Changing a nanobody against chemotaxis protein CheX

Target, bacterial CheX: MDILEQYVRPFVNATLNTFKAFVGIDLTVGNPHFQGRTMIYERDISAIIGLSGYIRGAVVMSMKKEFSIKLADILTGTPHSEMDDDVVDAIGEIVNIIAGNIKNEVDGGEKIVISLPTVVKGKEHTFAWPGKQSRILCISFKHENDSFHLLVDMEKVAEAGTE

Starting nanobody, numbered sequentially along the chain: QVQLVESGGGLVRPGGSLRLSCAASGSLLIYPAVGWYRQAPGKQRELVARIILRRRTEYADSVKGRFTISRDNAKNAVYLQMNSLKPEDTAVYYCNAARPGNPELDYWGQGTQVTVSS

Structure prediction before any mutation:
Amino acid sequence: MDILEQYVRPFVNATLNTFKAFVGIDLTVGNPHFQGRTMIYERDISAIIGLSGYIRGAVVMSMKKEFSIKLADILTGTPHSEMDDDVVDAIGEIVNIIAGNIKNEVDGGEKIVISLPTVVKGKEHTFAWPGKQSRILCISFKHENDSFHLLVDMEKVAEAGTE
Amino acid sequence: QVQLVESGGGLVRPGGSLRLSCAASGSLLIYPAVGWYRQAPGKQRELVARIILRRRTEYADSVKGRFTISRDNAKNAVYLQMNSLKPEDTAVYYCNAARPGNPELDYWGQGTQVTVSS
């Protein structure tokens, strides 16, 4: 079984648990699928966290401006009209907690090192994924009329040669 | 859910300093806001200081410049450094972990007494 396929349920569970505990909302999960390194457009903000150690990769959470602002409003208890520092901090903290929860959902999770989150703003931004053969796990999540995508690229750190 | 335990309160003379600590039994990371409130006898509980998300801080006007809040997520702790203490700061100080947009899920410590008196 591919490591990405093993991690589908852990990523779904970590994301659902994070949004319930940290944000206080219930999400609906779309069907997970794998895709090539195609561009995802109609997004305004992405939070990126790197994985290293036992595995290599990245977790990206991407959404439109409107949902990111709603999340910041909920988390701070104050309204926002633009993607300011509160919005950036909110989206970054959510992805950080998701990544941290993954370590608790998987065998060997203690051997996974997560980076600090990086947040990117800008209409229709794209990602250059580092691996040549990597396929991207894509999972959509929804709350009412808002949605976001979780994008995961990961692979085991290769052992010396093939056995 | 989290249990919060305050320490560091006590009796101090005007102009003195105290450092309050709040230890948590579980992760404070899952709470968007952590902070300190106080309640003097016969008064309503009021916000003293809080940290929202990673870095946004809010202080009551009466303590700005004298009090500093900090948190250490690795130690699951929140601190309140109180300098230039005044008799008006006399109160029970409570640690709080909260979701500001959903206050029904707030958690409170038992409180620690701070008394500023000659």
């Amino acid at each position: 079984m591919d490591i990405l396929e093993q991690y589908v349920r852990p990523f779904v569970n970590a994301t659902l648990n994070t949004f319930k505990a940290f944000v206080g909302i219930d999400l609906t999960v779309g069907n997970p699928h794998f895709q090539g390194r195609t561009m995802i457009y109609e997004r305004d903000i992405s939070a990126i966290i790197g994985l290293s150690g036992y595995i290599r990769g990245a977790v990206v959470m991407s959404m439109k401006k409107e949902f990111s602002i709603k999340l910041a409003d909920i988390l701070t208890g104050t309204p926002h009209s633009e993607m300011d520092d509160d919005v950036v901090d909110a989206i970054g903290e959510i992805v950080n907690i998701i990544a941290g929860n993954i370590k608790n959902e998987v065998d060997g999770g203690e051997k996974i090192v997560i980076s600090l989150p990086t947040v990117v703003k800008g209409k229709e931004h794209t990602f250059a994924w580092p691996g040549k053969q990597s396929r991207i796990l894509c999972i959509s999540f929804k709350h009412e009329n808002d949605s976001f995508h979780l994008l995961v690229d990961m692979e085991k750190v290769a052992e010396a040669g093939t056995e | 859910q989290v249990q919060l335990v305050e320490s560091g309160g006590g009796l101090v003379r005007p102009g003195g300093s105290l450092r309050l600590s709040c230890a948590a039994s579980g992760s404070l990371l899952i709470y968007p806001a952590v902070g300190w409130y106080r309640q003097a006898p016969g008064k309503q509980r009021e916000l003293v200081a809080r940290i929202i998300l990673r870095r946004r801080t809010e202080y009551a006007d009466s303590v700005k410049g004298r009090f500093t809040i900090s948190r250490d997520n690795a130690k699951n702790a929140v601190y309140l450094q109180m300098n230039s203490l005044k008799p008006e700061d006399t109160a029970v100080y409570y640690c709080n972990a909260a979701r500001p947009g959903n206050p029904e899920l707030d958690y409170w410590g038992q409180g620690t007494q701070v008394t500023v008196s000659s």

None of these binders has been made or tested; all structures and binding effects are predictions.

Problem: How would binding shift if the starting binder took on I52E + R54K?

Solution: It is predicted to weaken greatly. In CDR2, Ile52 originally packs against the target's Thr76, and Arg54 forms a salt bridge with its Asp89. The variant finds no reliable pose, perhaps because glutamate brings negative charge near an acidic surface.

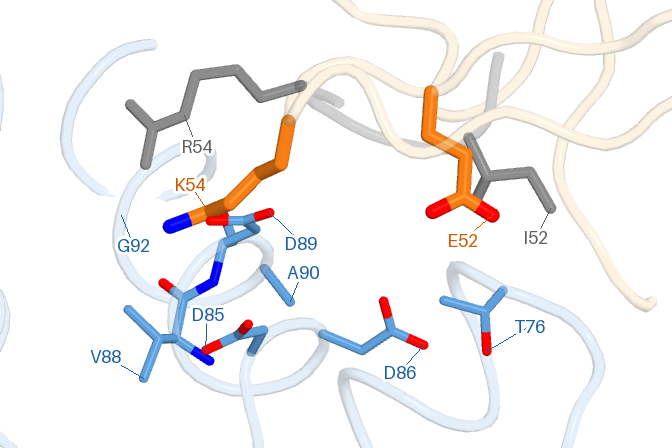
I52E + R54K overlaid on the earlier pose near Thr76 and Asp89, with old side chains gray, new ones orange and target residues blue. Here and below, any dashes link polar atoms that lie close in one sampled model; the description keeps to bonds found in a majority of the models.

Problem: Would R55K + G101N be preferred over the running best?

Solution: No, predicted binding is about equal, so neither change is kept. Lys55 still touches the target's Asp89 but loses arginine's salt bridges to Asp85 and Asp89. In CDR3, Asn101 trades glycine's backbone hydrogen bond with the target's Ile74 for packing. Binder Arg54 gains a salt bridge to Glu93, possibly compensating.

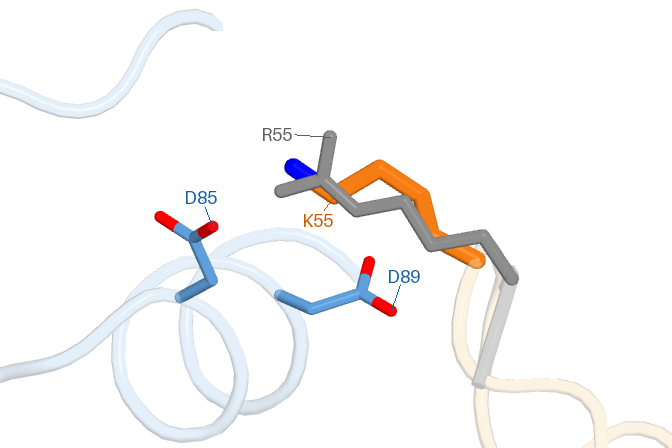
R55K beside the target's Asp85 and Asp89.

Problem: Any binding penalty from L29V + P32I + R54K?

Solution: Yes, a predicted penalty. In CDR1, position 29 stays peripheral, and Ile32 preserves proline's packing on the target's Phe22 and Leu75. Lys54 touches Asp89 without arginine's salt bridge, a plausible cost, although binder Arg56 and Gly101 also lose hydrogen bonds.

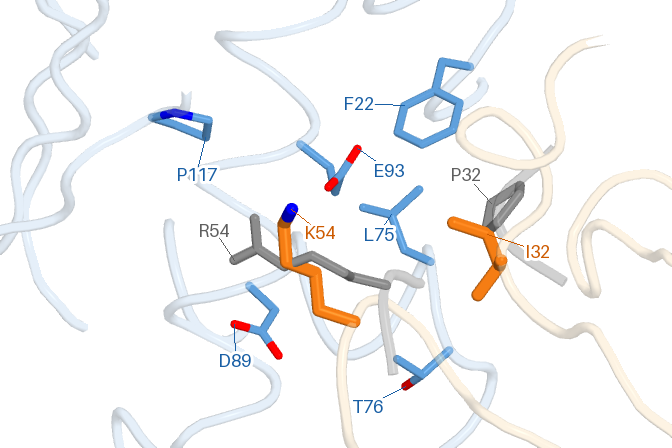
P32I + R54K with the target's Phe22, Leu75 and Asp89.

Problem: Does P32G + L53S bring stronger binding than the running best?

Solution: No, predicted binding is far weaker. Pro32 covers the target's Phe22 and Leu75, while Leu53, in CDR2, nestles against its Leu75, Thr76, Asp89 and Ala90. The smaller replacements probably remove too much nonpolar surface, and no dependable pose remains.

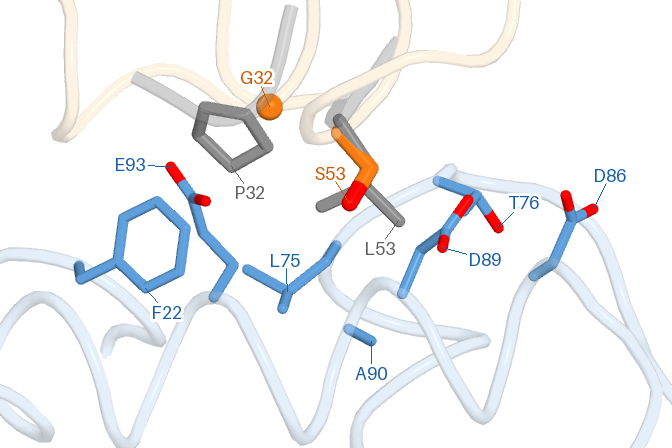
P32G + L53S near the target's Phe22, Leu75 and Ala90.

Problem: How would binding shift with P32Y + L53M?

Solution: It would likely weaken sharply. Both replacements offer nonpolar surface, yet the complex cannot be modelled with confidence. This patch may need the compact shapes of proline and leucine as well as their hydrophobicity.

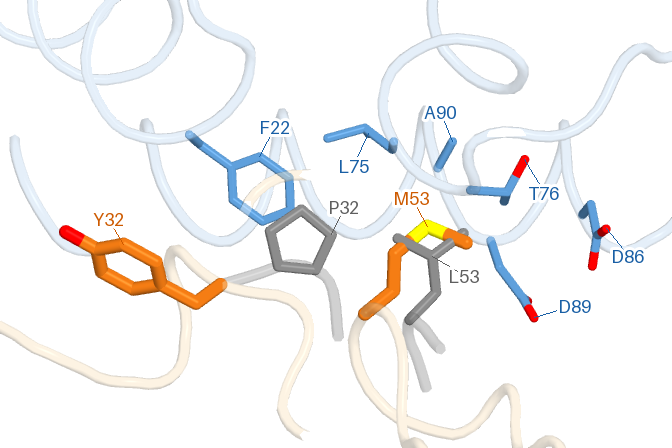
P32Y + L53M near the target's Phe22, Leu75 and Thr76.

Problem: Would L53Q + G101L be preferred over the running best?

Solution: No, the running best is predicted to bind far better. Glutamine puts a polar amide where leucine meets the target's Leu75 and Ala90, and Leu101 may disturb the backbone that bonds to its Ile74. Either could explain the lack of a settled pose.

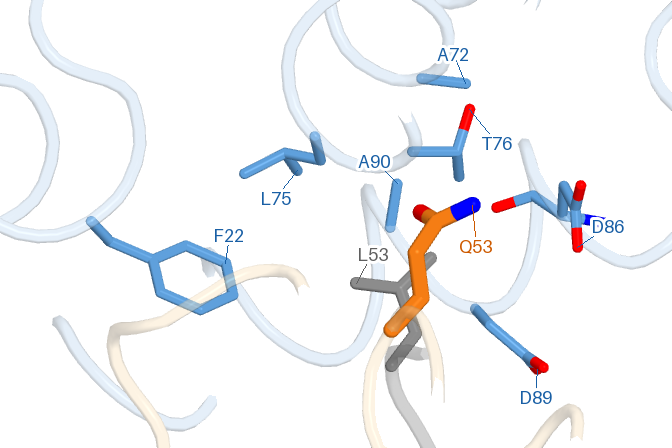
L53Q overlaid on the earlier pose near the target's Leu75 and Ala90.

Problem: Any binding penalty from P32V + R99Y?

Solution: Yes, modelled binding suffers. Val32 touches the target's Leu75 and Thr76 but leaves Phe22. Tyr99, in CDR3, packs on Phe22 but gives up arginine's hydrogen bond to the target's Ala21 backbone. Binder Leu53 also slips off Leu75, so the new packing apparently falls short of the old.

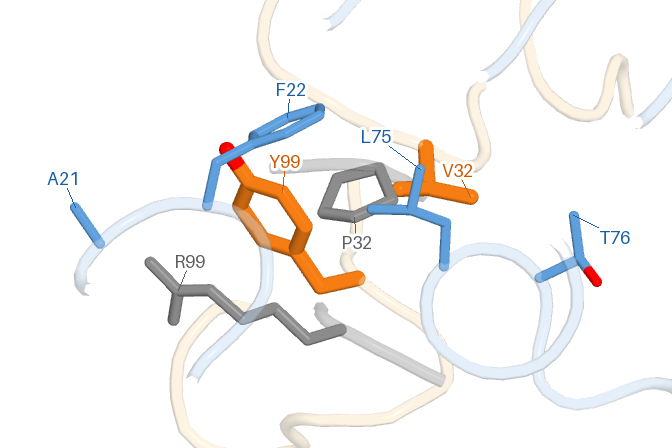
P32V + R99Y with the target's Ala21, Phe22 and Leu75.

Problem: Does L53P + R54S + P100V bring stronger binding?

Solution: No, binding is expected to be much weaker. Proline constrains the CDR2 backbone, serine cannot form the salt bridge to the target's Asp89, and valine replaces a CDR3 ring resting on its Leu75 and Thr76. No credible pose emerges to separate these effects.

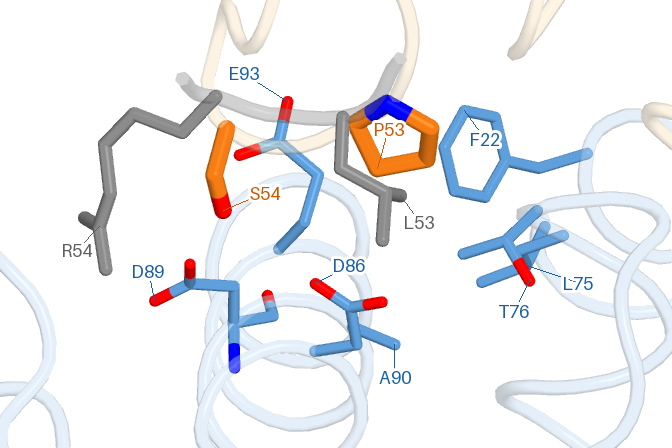
L53P + R54S near the target's Leu75 and Asp89.

Problem: How would binding shift with L53R + R55D + R99V?

Solution: It would probably weaken greatly. Arg53 brings charge to a largely nonpolar contact, Asp55 may repel the target's Asp85 and Asp89, and valine lacks arginine's hydrogen-bonding side chain for Ala21. The pose becomes uncertain.

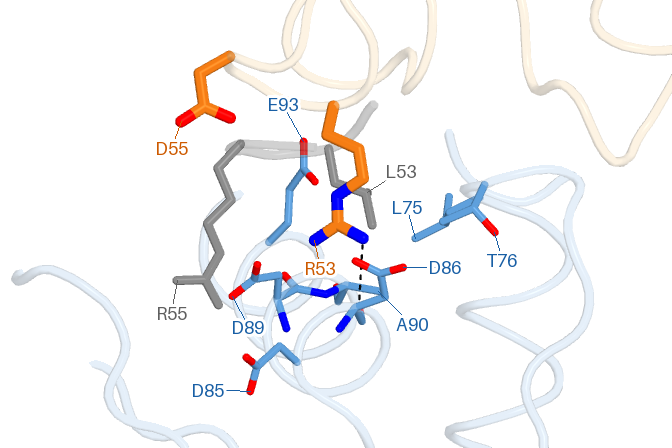
L53R + R55D near the target's Leu75, Asp85 and Asp89.

Problem: Would I30L + A33I be preferred over the running best?

Solution: Yes, it is predicted to bind better and becomes the running best. In CDR1, Ile30 only grazes the target's Ala21 and Phe22, whereas Leu30 packs on its Ile97. Ile33 brushes Leu75 and Thr76, where alanine has no lasting contact. Binder Arg54 adds a salt bridge to Glu93, and Pro100 reaches Gly77. Broader packing may help outweigh the hydrogen bonds lost from binder Arg56 and Gly101.

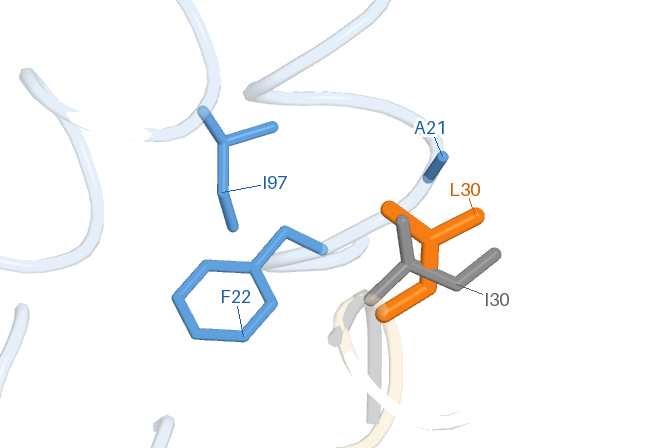
I30L with the target's Ala21, Phe22 and Ile97.

Problem: Any binding penalty from L53R + R56P?

Solution: Yes, a large predicted penalty. Nonpolar Leu53 again gives way to a charge, while proline removes the CDR2 salt bridge between Arg56 and the target's Asp86. No trustworthy pose is found, and either loss could be responsible.

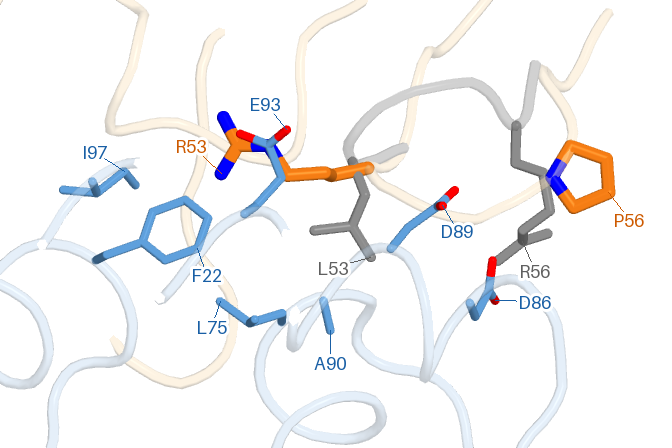
L53R + R56P overlaid on the earlier pose near the target's Leu75 and Asp86.

Problem: Does Y31F + A98R bring stronger binding than the running best?

Solution: Yes, predicted binding strengthens, and both changes are kept. Phe31 in CDR1 only skims the target's Phe22, as tyrosine does, and CDR3 position 98 makes no steady contact before or after. The benefit may be indirect: binder Arg99 now packs on Phe22, and Arg55 gains a backbone hydrogen bond with Asp89.

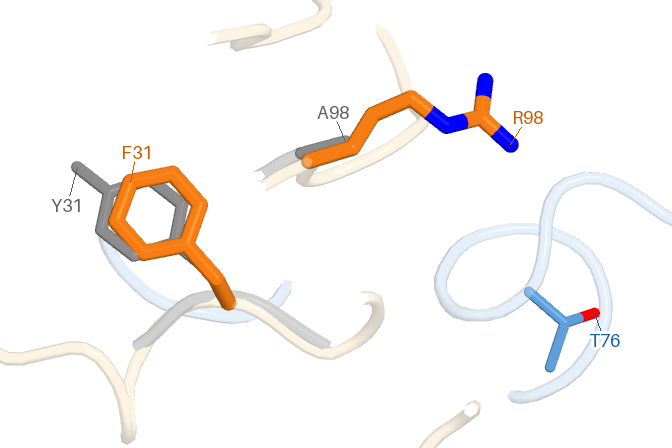
Y31F + A98R with the target's Thr76.

Problem: How would binding shift with L29A + N102D + L105A?

Solution: It would probably strengthen, so these changes carry forward. Ala29 retreats from leucine's packing on the target's Ile97, Asp102 loses a faint touch with its Gly24, and position 105 stays out of contact. Binder Arg56 gains packing on Asp86 as Leu53 loses it. These contacts do not explain the improvement.

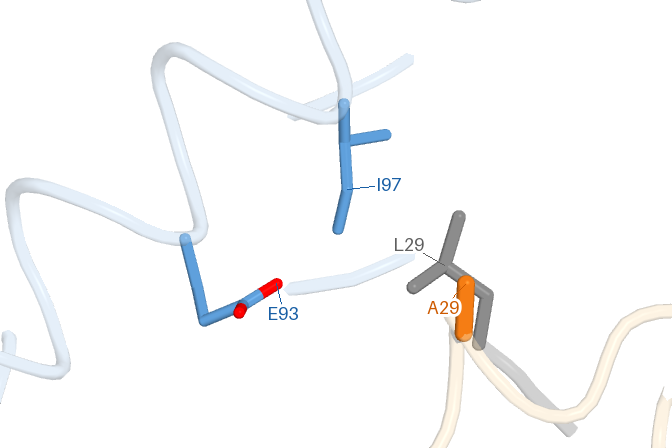
L29A near the target's Glu93 and Ile97.

Problem: Would I52L + R99I + P100M be preferred over the running best?

Solution: No, it is predicted to bind far worse. Leu52 still packs on the target's Thr76. However, Ile99 loses the hydrogen bond to Ala21 and hardly reaches Phe22, while Met100 keeps Gly77 but abandons Leu75 and Thr76. The loosened CDR3 contact is the likely cause.

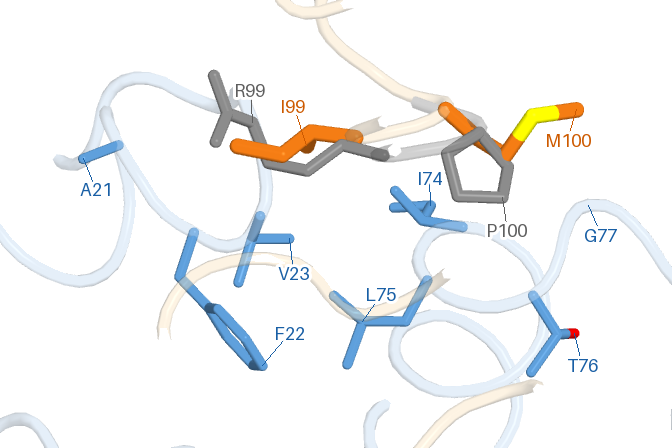
R99I + P100M with the target's Ala21, Phe22, Leu75 and Gly77.

Problem: Any binding penalty from I33Y + R54N + R99G?

Solution: Yes, a heavy one is predicted. Tyrosine may be too bulky where Ile33 now packs on the target's Thr76, asparagine lacks the charge to pair with Asp89, and glycine has no side chain for Ala21 or Phe22. The variant has no convincing pose.

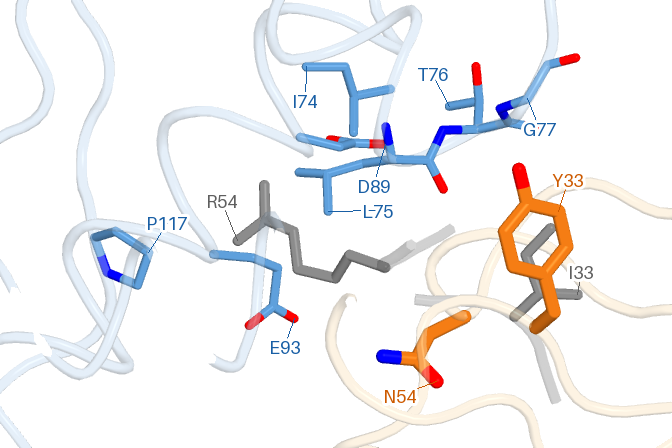
I33Y + R54N near the target's Thr76 and Asp89.

Problem: Does R98A + A105Y bring stronger binding than the running best?

Solution: No, predicted binding weakens. Neither position steadily contacts the target, before or after. Binder Arg99 gains a hydrogen bond to the target's Lys20 backbone but loses its Phe22 packing. That packing appeared when Arg98 was introduced, suggesting indirect support, although A105Y may also contribute.

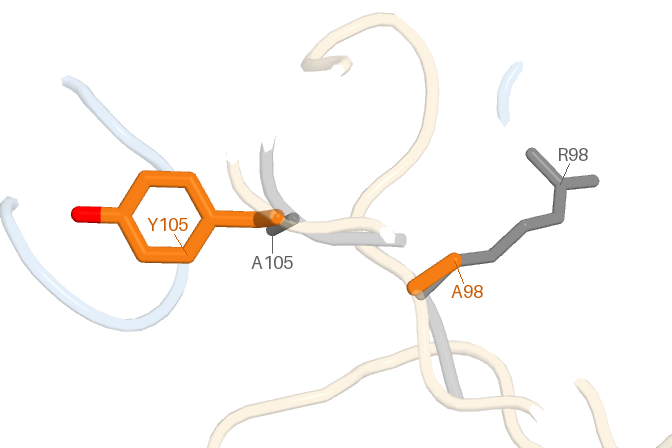
R98A + A105Y, with no target residue close enough to draw.

The best design overall carries L29A + I30L + Y31F + A33I + A98R + N102D + L105A. It has a confidently modelled interface and is predicted to bind far better than the start.

Final nanobody: QVQLVESGGGLVRPGGSLRLSCAASGSLALFPIVGWYRQAPGKQRELVARIILRRRTEYADSVKGRFTISRDNAKNAVYLQMNSLKPEDTAVYYCNARRPGDPEADYWGQGTQVTVSS

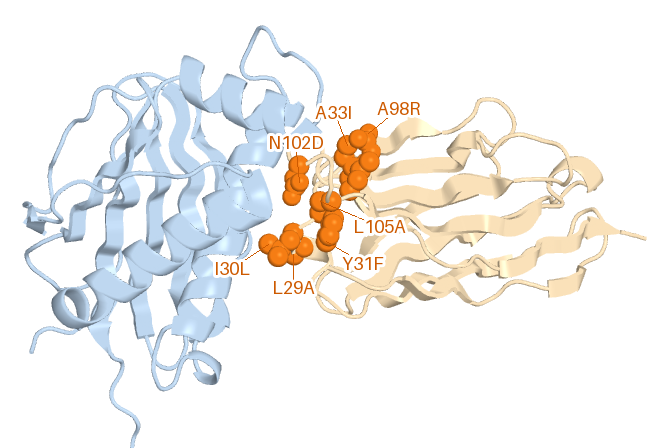
The final complex, with the target pale blue, the binder pale orange and changed side chains as orange spheres.

The predictions favor compact nonpolar side chains against the target's Phe22, Leu75, Thr76, Ala90 and Ile97, supplied by binder Leu30, Pro32, Ile33, Ile52, Leu53 and Pro100. They also favor positive charge opposite the target's Asp85, Asp86 and Asp89, supplied by Arg54, Arg55 and Arg56, though lysine at 55 is tolerated alongside Asn101. Binder Arg99 suits the target's Ala21 backbone and Phe22, possibly supported by Arg98.

The predictions argue against acidic residues in CDR2 and against replacing Pro32, Leu53, Arg54, Arg99 or Pro100. Every design that alters Leu53 loses its pose. Because the changes always come in groups, each residue's individual role remains an inference.